The target was an NHL repeat-containing protein from bdelloid rotifers, possibly a single domain of it. The site consisted mostly of beta strands: one near the N-terminus offered backbone for pairing, and its neighbours presented a largely nonpolar surface.

Target sequence: MGDYHQVTKQSLDDANTITTIAGTNFAGSASNMLNTPYGIFVDNNFNLYVADCGNNRVQFFLFGESEGTTVAGSEAAISFPLSCPTAVTVDGADYLFIVDSGNNRIIKSSAEGFQCVIGCSTAYGSAADQLASPWTLAFDHQGSIFVADTNNGRLQKFDIATNSCGESNHI

Starting minibinder, 66 residues: MSLIAALRKKLPGAKDLAVIYVIPPPSPDDDVRLVVAVIVRENGRVRVVNFSLIGRDDDGNVRFAR

Backbone model:
Amino acid sequence: MGDYHQVTKQSLDDANTITTIAGTNFAGSASNMLNTPYGIFVDNNFNLYVADCGNNRVQFFLFGESEGTTVAGSEAAISFPLSCPTAVTVDGADYLFIVDSGNNRIIKSSAEGFQCVIGCSTAYGSAADQLASPWTLAFDHQGSIFVADTNNGRLQKFDIATNSCGESNHI
Amino acid sequence: MSLIAALRKKLPGAKDLAVIYVIPPPSPDDDVRLVVAVIVRENGRVRVVNFSLIGRDDDGNVRFAR
């Protein structure tokens, strides 16, 4: 038993006070619970996105609220199956990028729903167009994606600007 | 090196680290894996910096993908 089914906030101004802001001490799939979360993203309004691996979903928590909304996954308003998402990033247009680690792929949201953008064969592997349990991603200033391709022990750079509706970088 | 020291090293020019968002590790013997966002104060302003942890190097230092 541990505290790892939750997200905590540590205030350094107030005697390093630690509070739970999402999830609980127990794994669960209720809107106020998480199961083995691996990544978060905090937006400029202090809202929280959680890659809730054990529940195969991305949860969204408004600032100050403990009840979340599923914004990606089979139970989202636009359903799209995930397998142990480990990271989520939100771009300047409020579109999600999700590391769908269990499917060895990167998913992007858009106005039309969700699309794979990297690793779209879902095959676990080390070829240039494959990923092996990818863990996280980051963007550079040119819009390229760096992916931590964990079980291949490498950082991979991907350019997704050309024909980005799905398979612009079929690697 | 401590987590706070590593974060300050990655954020040169940040004057004041106010808040750290953490997913606690599953075991006290595990690496700290999932510090993903901080709030910093710079010149009277507040900004959010999101990090992507990518593990540890061969010397045990935390590596960030930001």
């Amino acid at each position: 038993m541990g505290d790892y089914h939750q997200v905590t906030k540590q205030s350094l101004d107030d005697a390093n006070t630690i509070t739970t802001i999402a999830g609980t001490n127990f794994a669960g799939s209720a809107s106020n619970m998480l199961n083995t979360p691996y990544g978060i993203f905090v937006d400029n309004n202090f809202n929280l996105y959680v890659a809730d691996c054990g529940n195969n979903r991305v949860q969204f928590f408004l600032f100050g609220e403990s009840e979340g909304t599923t914004v990606a996954g089979s139970e989202a308003a636009i359903s799209f199956p995930l397998s142990c998402p480990t990271a989520v990033t939100v771009d300047g247009a409020d579109y999600l990028f999700i590391v769908d680690s269990g499917n060895n792929r990167i998913i992007k949201s858009s106005a039309e729903g969700f699309q794979c953008v990297i690793g779209c064969s879902t095959a676990y592997g080390s070829a240039a167009d494959q990923l092996a349990s990818p863990w996280t991603l980051a963007f550079d200033h040119q819009g390229s994606i760096f992916v931590a391709d964990t079980n291949n022990g490498r950082l991979q750079k991907f350019d997704i600007a050309t024909n980005s509706c799905g398979e612009s970088n079929h690697i | 090196m401590s987590l706070i020291a590593a974060l300050r090293k990655k954020l040169p020019g940040a004057k004041d680290l106010a808040v750290i968002y953490v997913i606690p590790p599953p075991s006290p013997d595990d690496d700290v894996r999932l510090v993903v966002a901080v709030i910093v104060r710079e010149n009277g302003r507040v900004r959010v910096v999101n990090f992507s942890l990518i593990g540890r190097d061969d010397d045990g230092n935390v590596r960030f993908a930001r």

All structures and binding outcomes here were computed, not measured. In the starting model, the binder's first strand paired with target Thr8, Gln10 and Leu12, while its second and third strands covered target Ile40, Val42 and Phe46. Each design was made from, and compared with, the best one so far, called the working design. Residues belong to the binder unless marked as the target's.

The sequence containing Val22Pro and Ile23Ser, both in the first strand, was predicted to bind with about unchanged tightness and was not kept. Proline has no amide hydrogen, and position 22 lost its backbone pairing with target Thr8, resting instead against target Tyr38 and Ile40. Position 23 left target residues 37 to 40 to pair with target Gln6. The binder shifted, and the new contacts may have offset the losses.

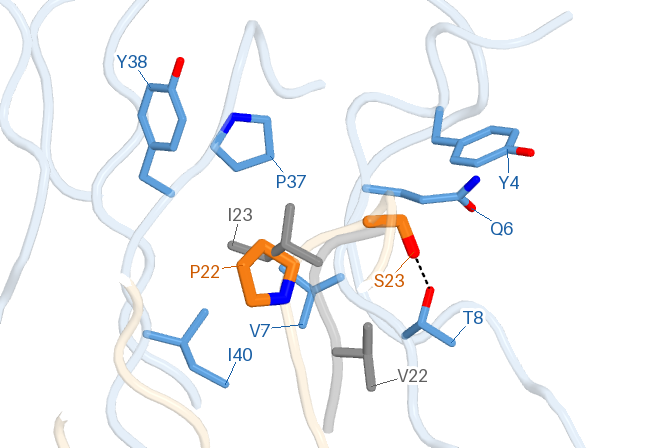
Val22Pro and Ile23Ser near target Gln6, Thr8, Tyr38 and Ile40, with old side chains gray, new ones orange and target residues blue. Dashes in these pictures mark polar contacts in a single prediction; the description keeps to bonds found in a majority of the models.

The variant with Ile20Ser and Ile23Leu seemed, as modelled, to bind less strongly than the working design. Ile20 had paired with target Gln10 and leaned on target Leu12, so serine may have removed useful nonpolar contact. However, the variant could not be placed reliably, and the two effects could not be separated.

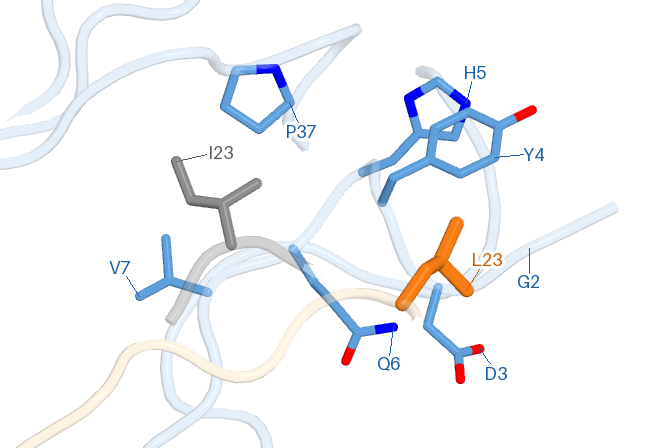
Ile23Leu, laid onto the earlier pose, near target Tyr4, Gln6 and Pro37.

With Ile23Ser alone, the binder's predicted hold stayed about the same, and the working design stood. Serine gave up the packing on target residues 37 to 40, but touched target Asp3 and hydrogen bonded to target Gln6 and Thr8. The strand pairing slipped by one residue: Leu17 and Val19 replaced Ala18 and Ile20 opposite target Leu12 and Gln10, apparently an even trade.

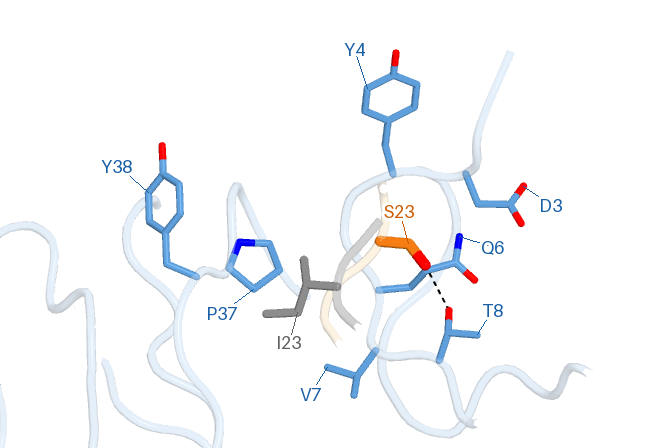
Ile23Ser with target Asp3, Gln6 and Thr8.

The sequence containing Ile20Gln and Ser52Phe was predicted to bind more loosely. Ser52, in the third strand, had hydrogen bonded to target Thr136 and the backbone of target Leu137, which a phenyl ring cannot do. Glutamine also made position 20 polar beside target Leu12. Either could have hurt, and no dependable pose emerged to show which.

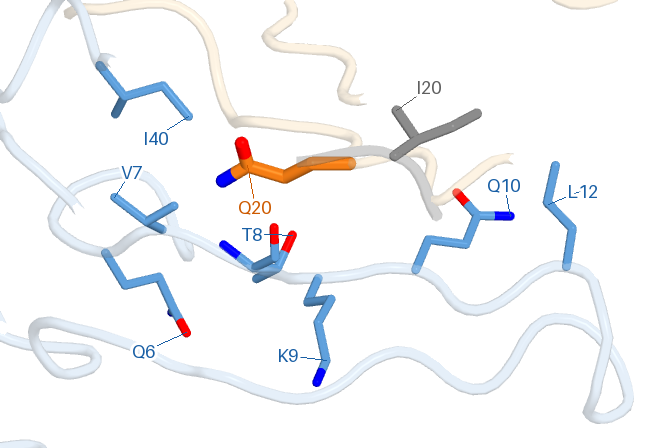
Ile20Gln, superimposed on the earlier pose, near target Lys9, Gln10 and Leu12.

The Pro25Asn variant appeared in the calculation to bind less strongly. Pro25, in the loop after the first strand, had only grazed target Tyr4, and the variant's placement was uncertain, so contacts did not explain the result. Proline's rigidity may have helped shape the loop.

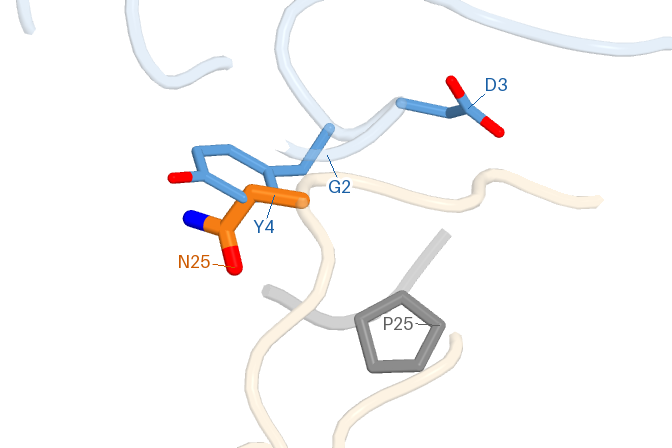
Pro25Asn, laid onto the earlier pose, beside target Gly2, Asp3 and Tyr4.

With Val19Leu in the first strand, the expected hold was about level, and the mutation was not adopted. Valine had rested on target Lys9, whereas leucine lay against target Leu12 and paired with target Gln10. The strand had slipped again, turning Ile20 toward target Lys9 and Ile21 without evident benefit.

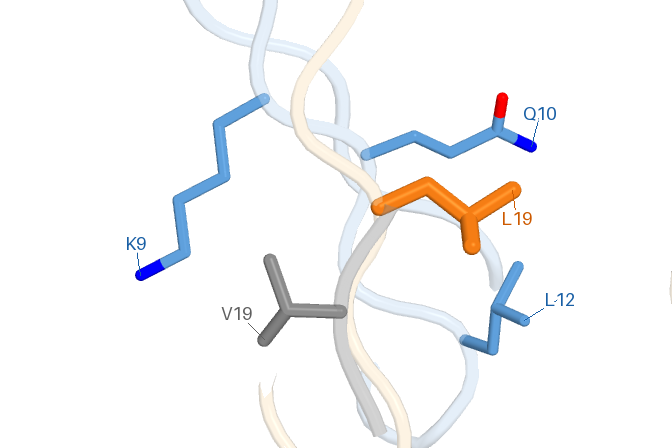
Val19Leu with target Lys9, Gln10 and Leu12.

The sequence containing Pro24Asn and Ser52Trp was computed to bind more loosely. Loop residue Pro24 had contacted target Asp3, and tryptophan put a large ring where serine had bonded to target Thr136 and Leu137. Crowding or a floppier loop were both plausible, but there was no trustworthy pose to check.

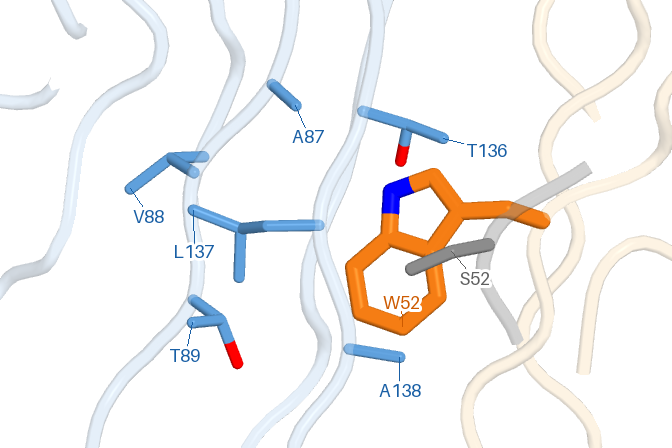
Ser52Trp near target Val88, Thr136 and Leu137.

The Ala65Leu variant was predicted to bind more strongly and became the working design. Alanine, in the C-terminal loop, had scarcely reached target Ala138. The longer leucine met target Leu155, probably burying nonpolar surface that a methyl group left exposed.

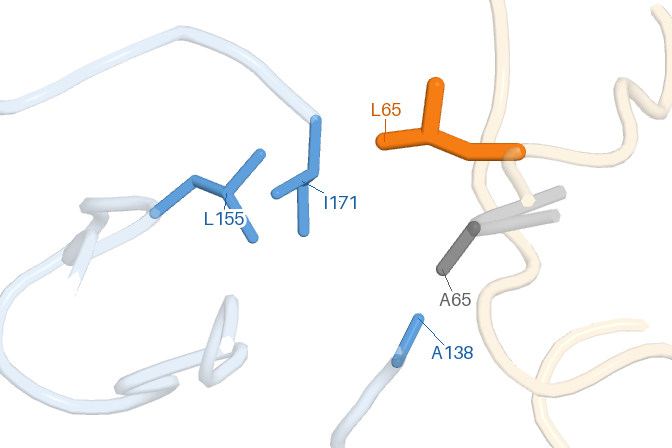
Ala65Leu with target Ala138, Leu155 and Ile171.

With Ile20Glu present, the modelled hold loosened greatly. A carboxylate replaced the hydrocarbon that had lain against target Leu12, and no convincing pose remained. The cost of burying a charge was a likely cause, consistent with the earlier pairs that made this position polar.

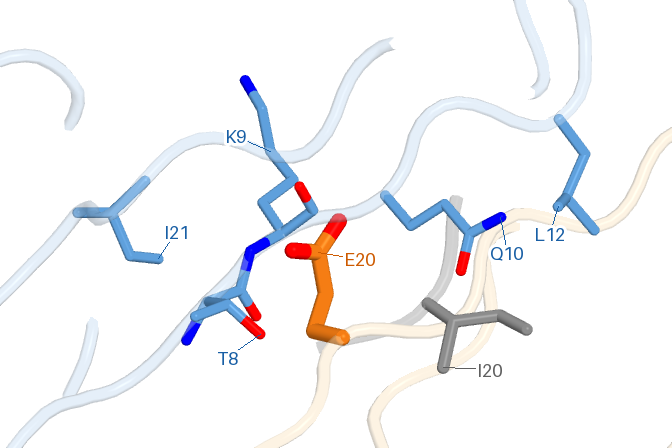
Ile20Glu, overlaid on the earlier pose, near target Lys9, Leu12 and Ile21.

The sequence containing Ile4Tyr and Asn50Asp was predicted to bind far more loosely. Ile4, in the helix, had only brushed target Leu12. Asn50, in the third strand, had lain on target Phe41 and hydrogen bonded to the backbone of target Val42. Aspartate adds charge and lacks asparagine's donor group, which may have mattered, but the pose was unresolved and tyrosine's bulk could also have contributed.

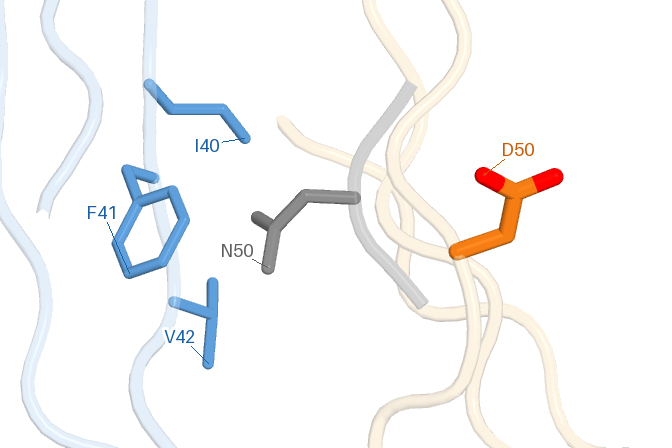
Asn50Asp, laid onto the earlier pose, beside target Ile40, Phe41 and Val42.

The Val35Gln variant seemed, by prediction, to bind far more strongly, and it was carried forward. Valine, in the second strand, had covered target Gly39 and Ile40. Glutamine kept those contacts, reached target Ala87, and hydrogen bonded to the backbones of target Ile40 and Val88. Even nonpolar residues have polar backbone groups, and the amide probably satisfied some that valine could not. The first strand also shifted, pairing Leu17 with target Leu12, and Ile4 settled against that same target residue.

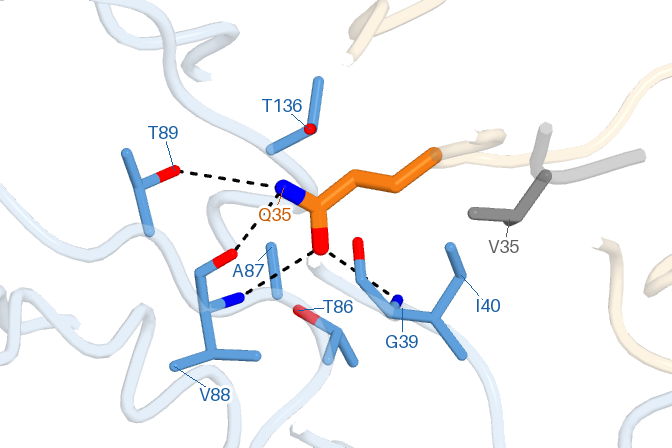
Val35Gln among target Gly39, Ile40, Ala87 and Val88.

With Ile23Leu and Leu65Ala, the predicted hold loosened. Position 23 retained its backbone bonds to target His5 and Gln6, losing only its packing on the latter. Leu65 had by now nestled among target Thr136, Leu137, Ala138, Phe146 and Leu155, and alanine surrendered nearly all of that, making it the likelier cause.

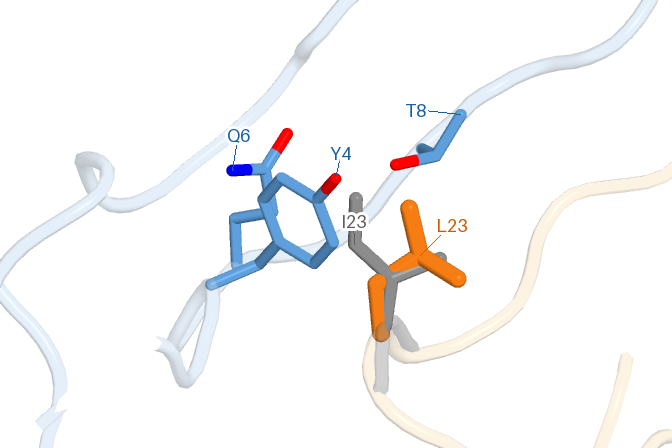
Ile23Leu with target Tyr4, Gln6 and Thr8.

The sequence containing Ala18Asp, in the first strand, bound more loosely in the prediction. Alanine had sat against target Lys9. Aspartate formed no salt bridge with that lysine and instead paired with the backbone of target Leu12. Val19 lost contact with target Leu12, and Tyr21 lost its side-chain contacts with target Gln10, which apparently outweighed gains at Arg33 and Ser52.

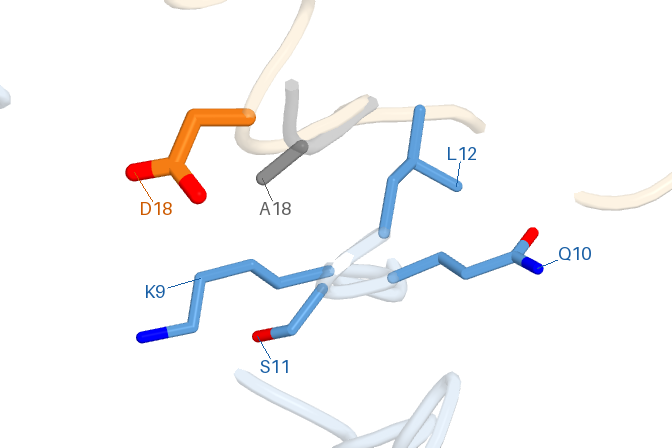
Ala18Asp near target Lys9, Gln10 and Leu12.

The variant with Leu65Ala alone was modelled as binding less strongly than the working design. Alanine again withdrew from the patch around target Phe146 and Leu155, leaving a faint touch on target Ala138. This isolated the value of leucine and suggested that its loss could account for the earlier result with Ile23Leu.

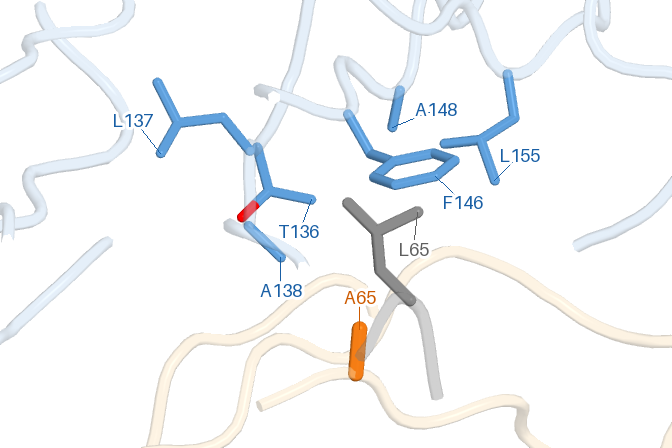
Leu65Ala with target Ala138, Phe146 and Leu155.

With Tyr21Arg and Leu65Ala, the computed hold weakened. Arginine preserved the first strand's pairing with target Thr8 and the hydrogen bond to target Gln10, but not the ring's packing on that glutamine. Since the Leu65 contacts vanished too, arginine's own effect remained unclear.

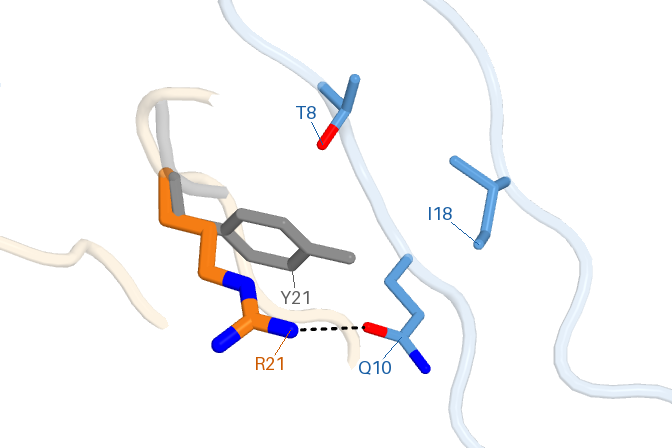
Tyr21Arg beside target Thr8, Gln10 and Ile18.

The sequence containing Asp16Val and Arg66Asn was predicted to bind more tightly and became the working design. Asp16, early in the first strand, had lacked a consistent partner, whereas valine covered target Leu12 as the Leu17 and Val19 side chains let go of it. The terminal residue moved from target Phe146 to target Ala138. Replacing an acid with a nonpolar group near target Leu12 and Asp13 made chemical sense, but neither mutation was tested alone.

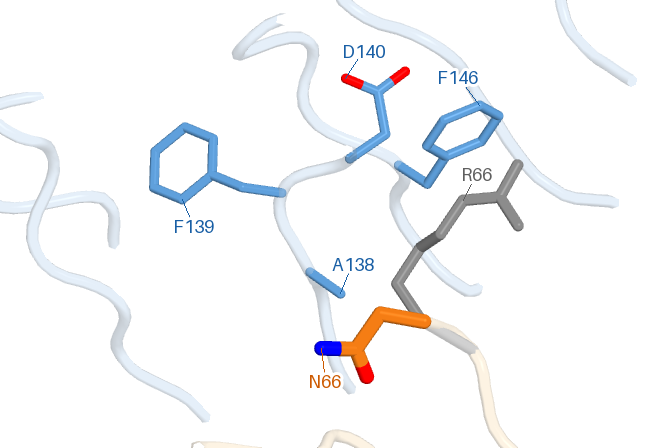
Arg66Asn near target Ala138, Asp140 and Phe146.

On this background, the Ile23Ser variant was expected to bind about as strongly and was not kept. Serine lost the packing on target Tyr4, Gln6 and Thr8 and the pairing with target His5. It still paired with target Gln6, and a hydrogen bond to target Thr8 and contact with target Asp3 perhaps compensated.

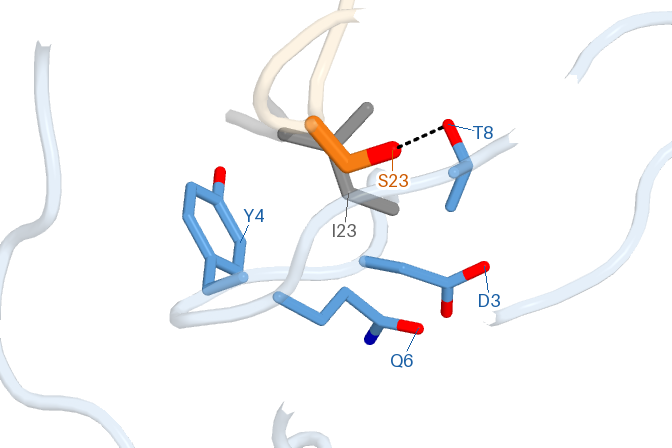
Ile23Ser with target Asp3, Tyr4, Gln6 and Thr8.

The best design overall carried Asp16Val, Val35Gln, Ala65Leu and Arg66Asn. It had a confidently modelled interface and was predicted to bind far more strongly than the start.

Final sequence: MSLIAALRKKLPGAKVLAVIYVIPPPSPDDDVRLQVAVIVRENGRVRVVNFSLIGRDDDGNVRFLN

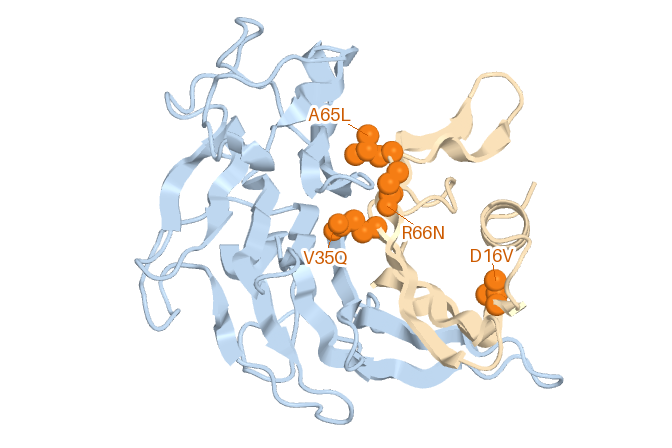
The whole final complex, with the target pale blue, the binder pale orange and side chains that differ from the start as orange spheres.

The predictions favored a binder that paired Leu17, Val19, Tyr21 and Ile23 with the target's N-terminal backbone and covered the adjoining nonpolar surface, with Ala37, Ile39, Val46 and Val48 over target Val42 and Phe46. The clearest preferences were glutamine at 35, to reach the backbone of target Ile40 and Val88, leucine at 65, to fill the patch by target Leu155, and a hydrophobic residue at 20. Val16 and Asn66 were favored as a pair, while position 23 accepted isoleucine or serine.

The predictions disfavored acids at 18 or 20, alanine at 65 and asparagine in place of Pro25. On the weaker evidence of paired mutations, they also favored keeping small, neutral hydrogen bonders at 50 and 52, avoiding a negative charge at the former and bulky rings at the latter.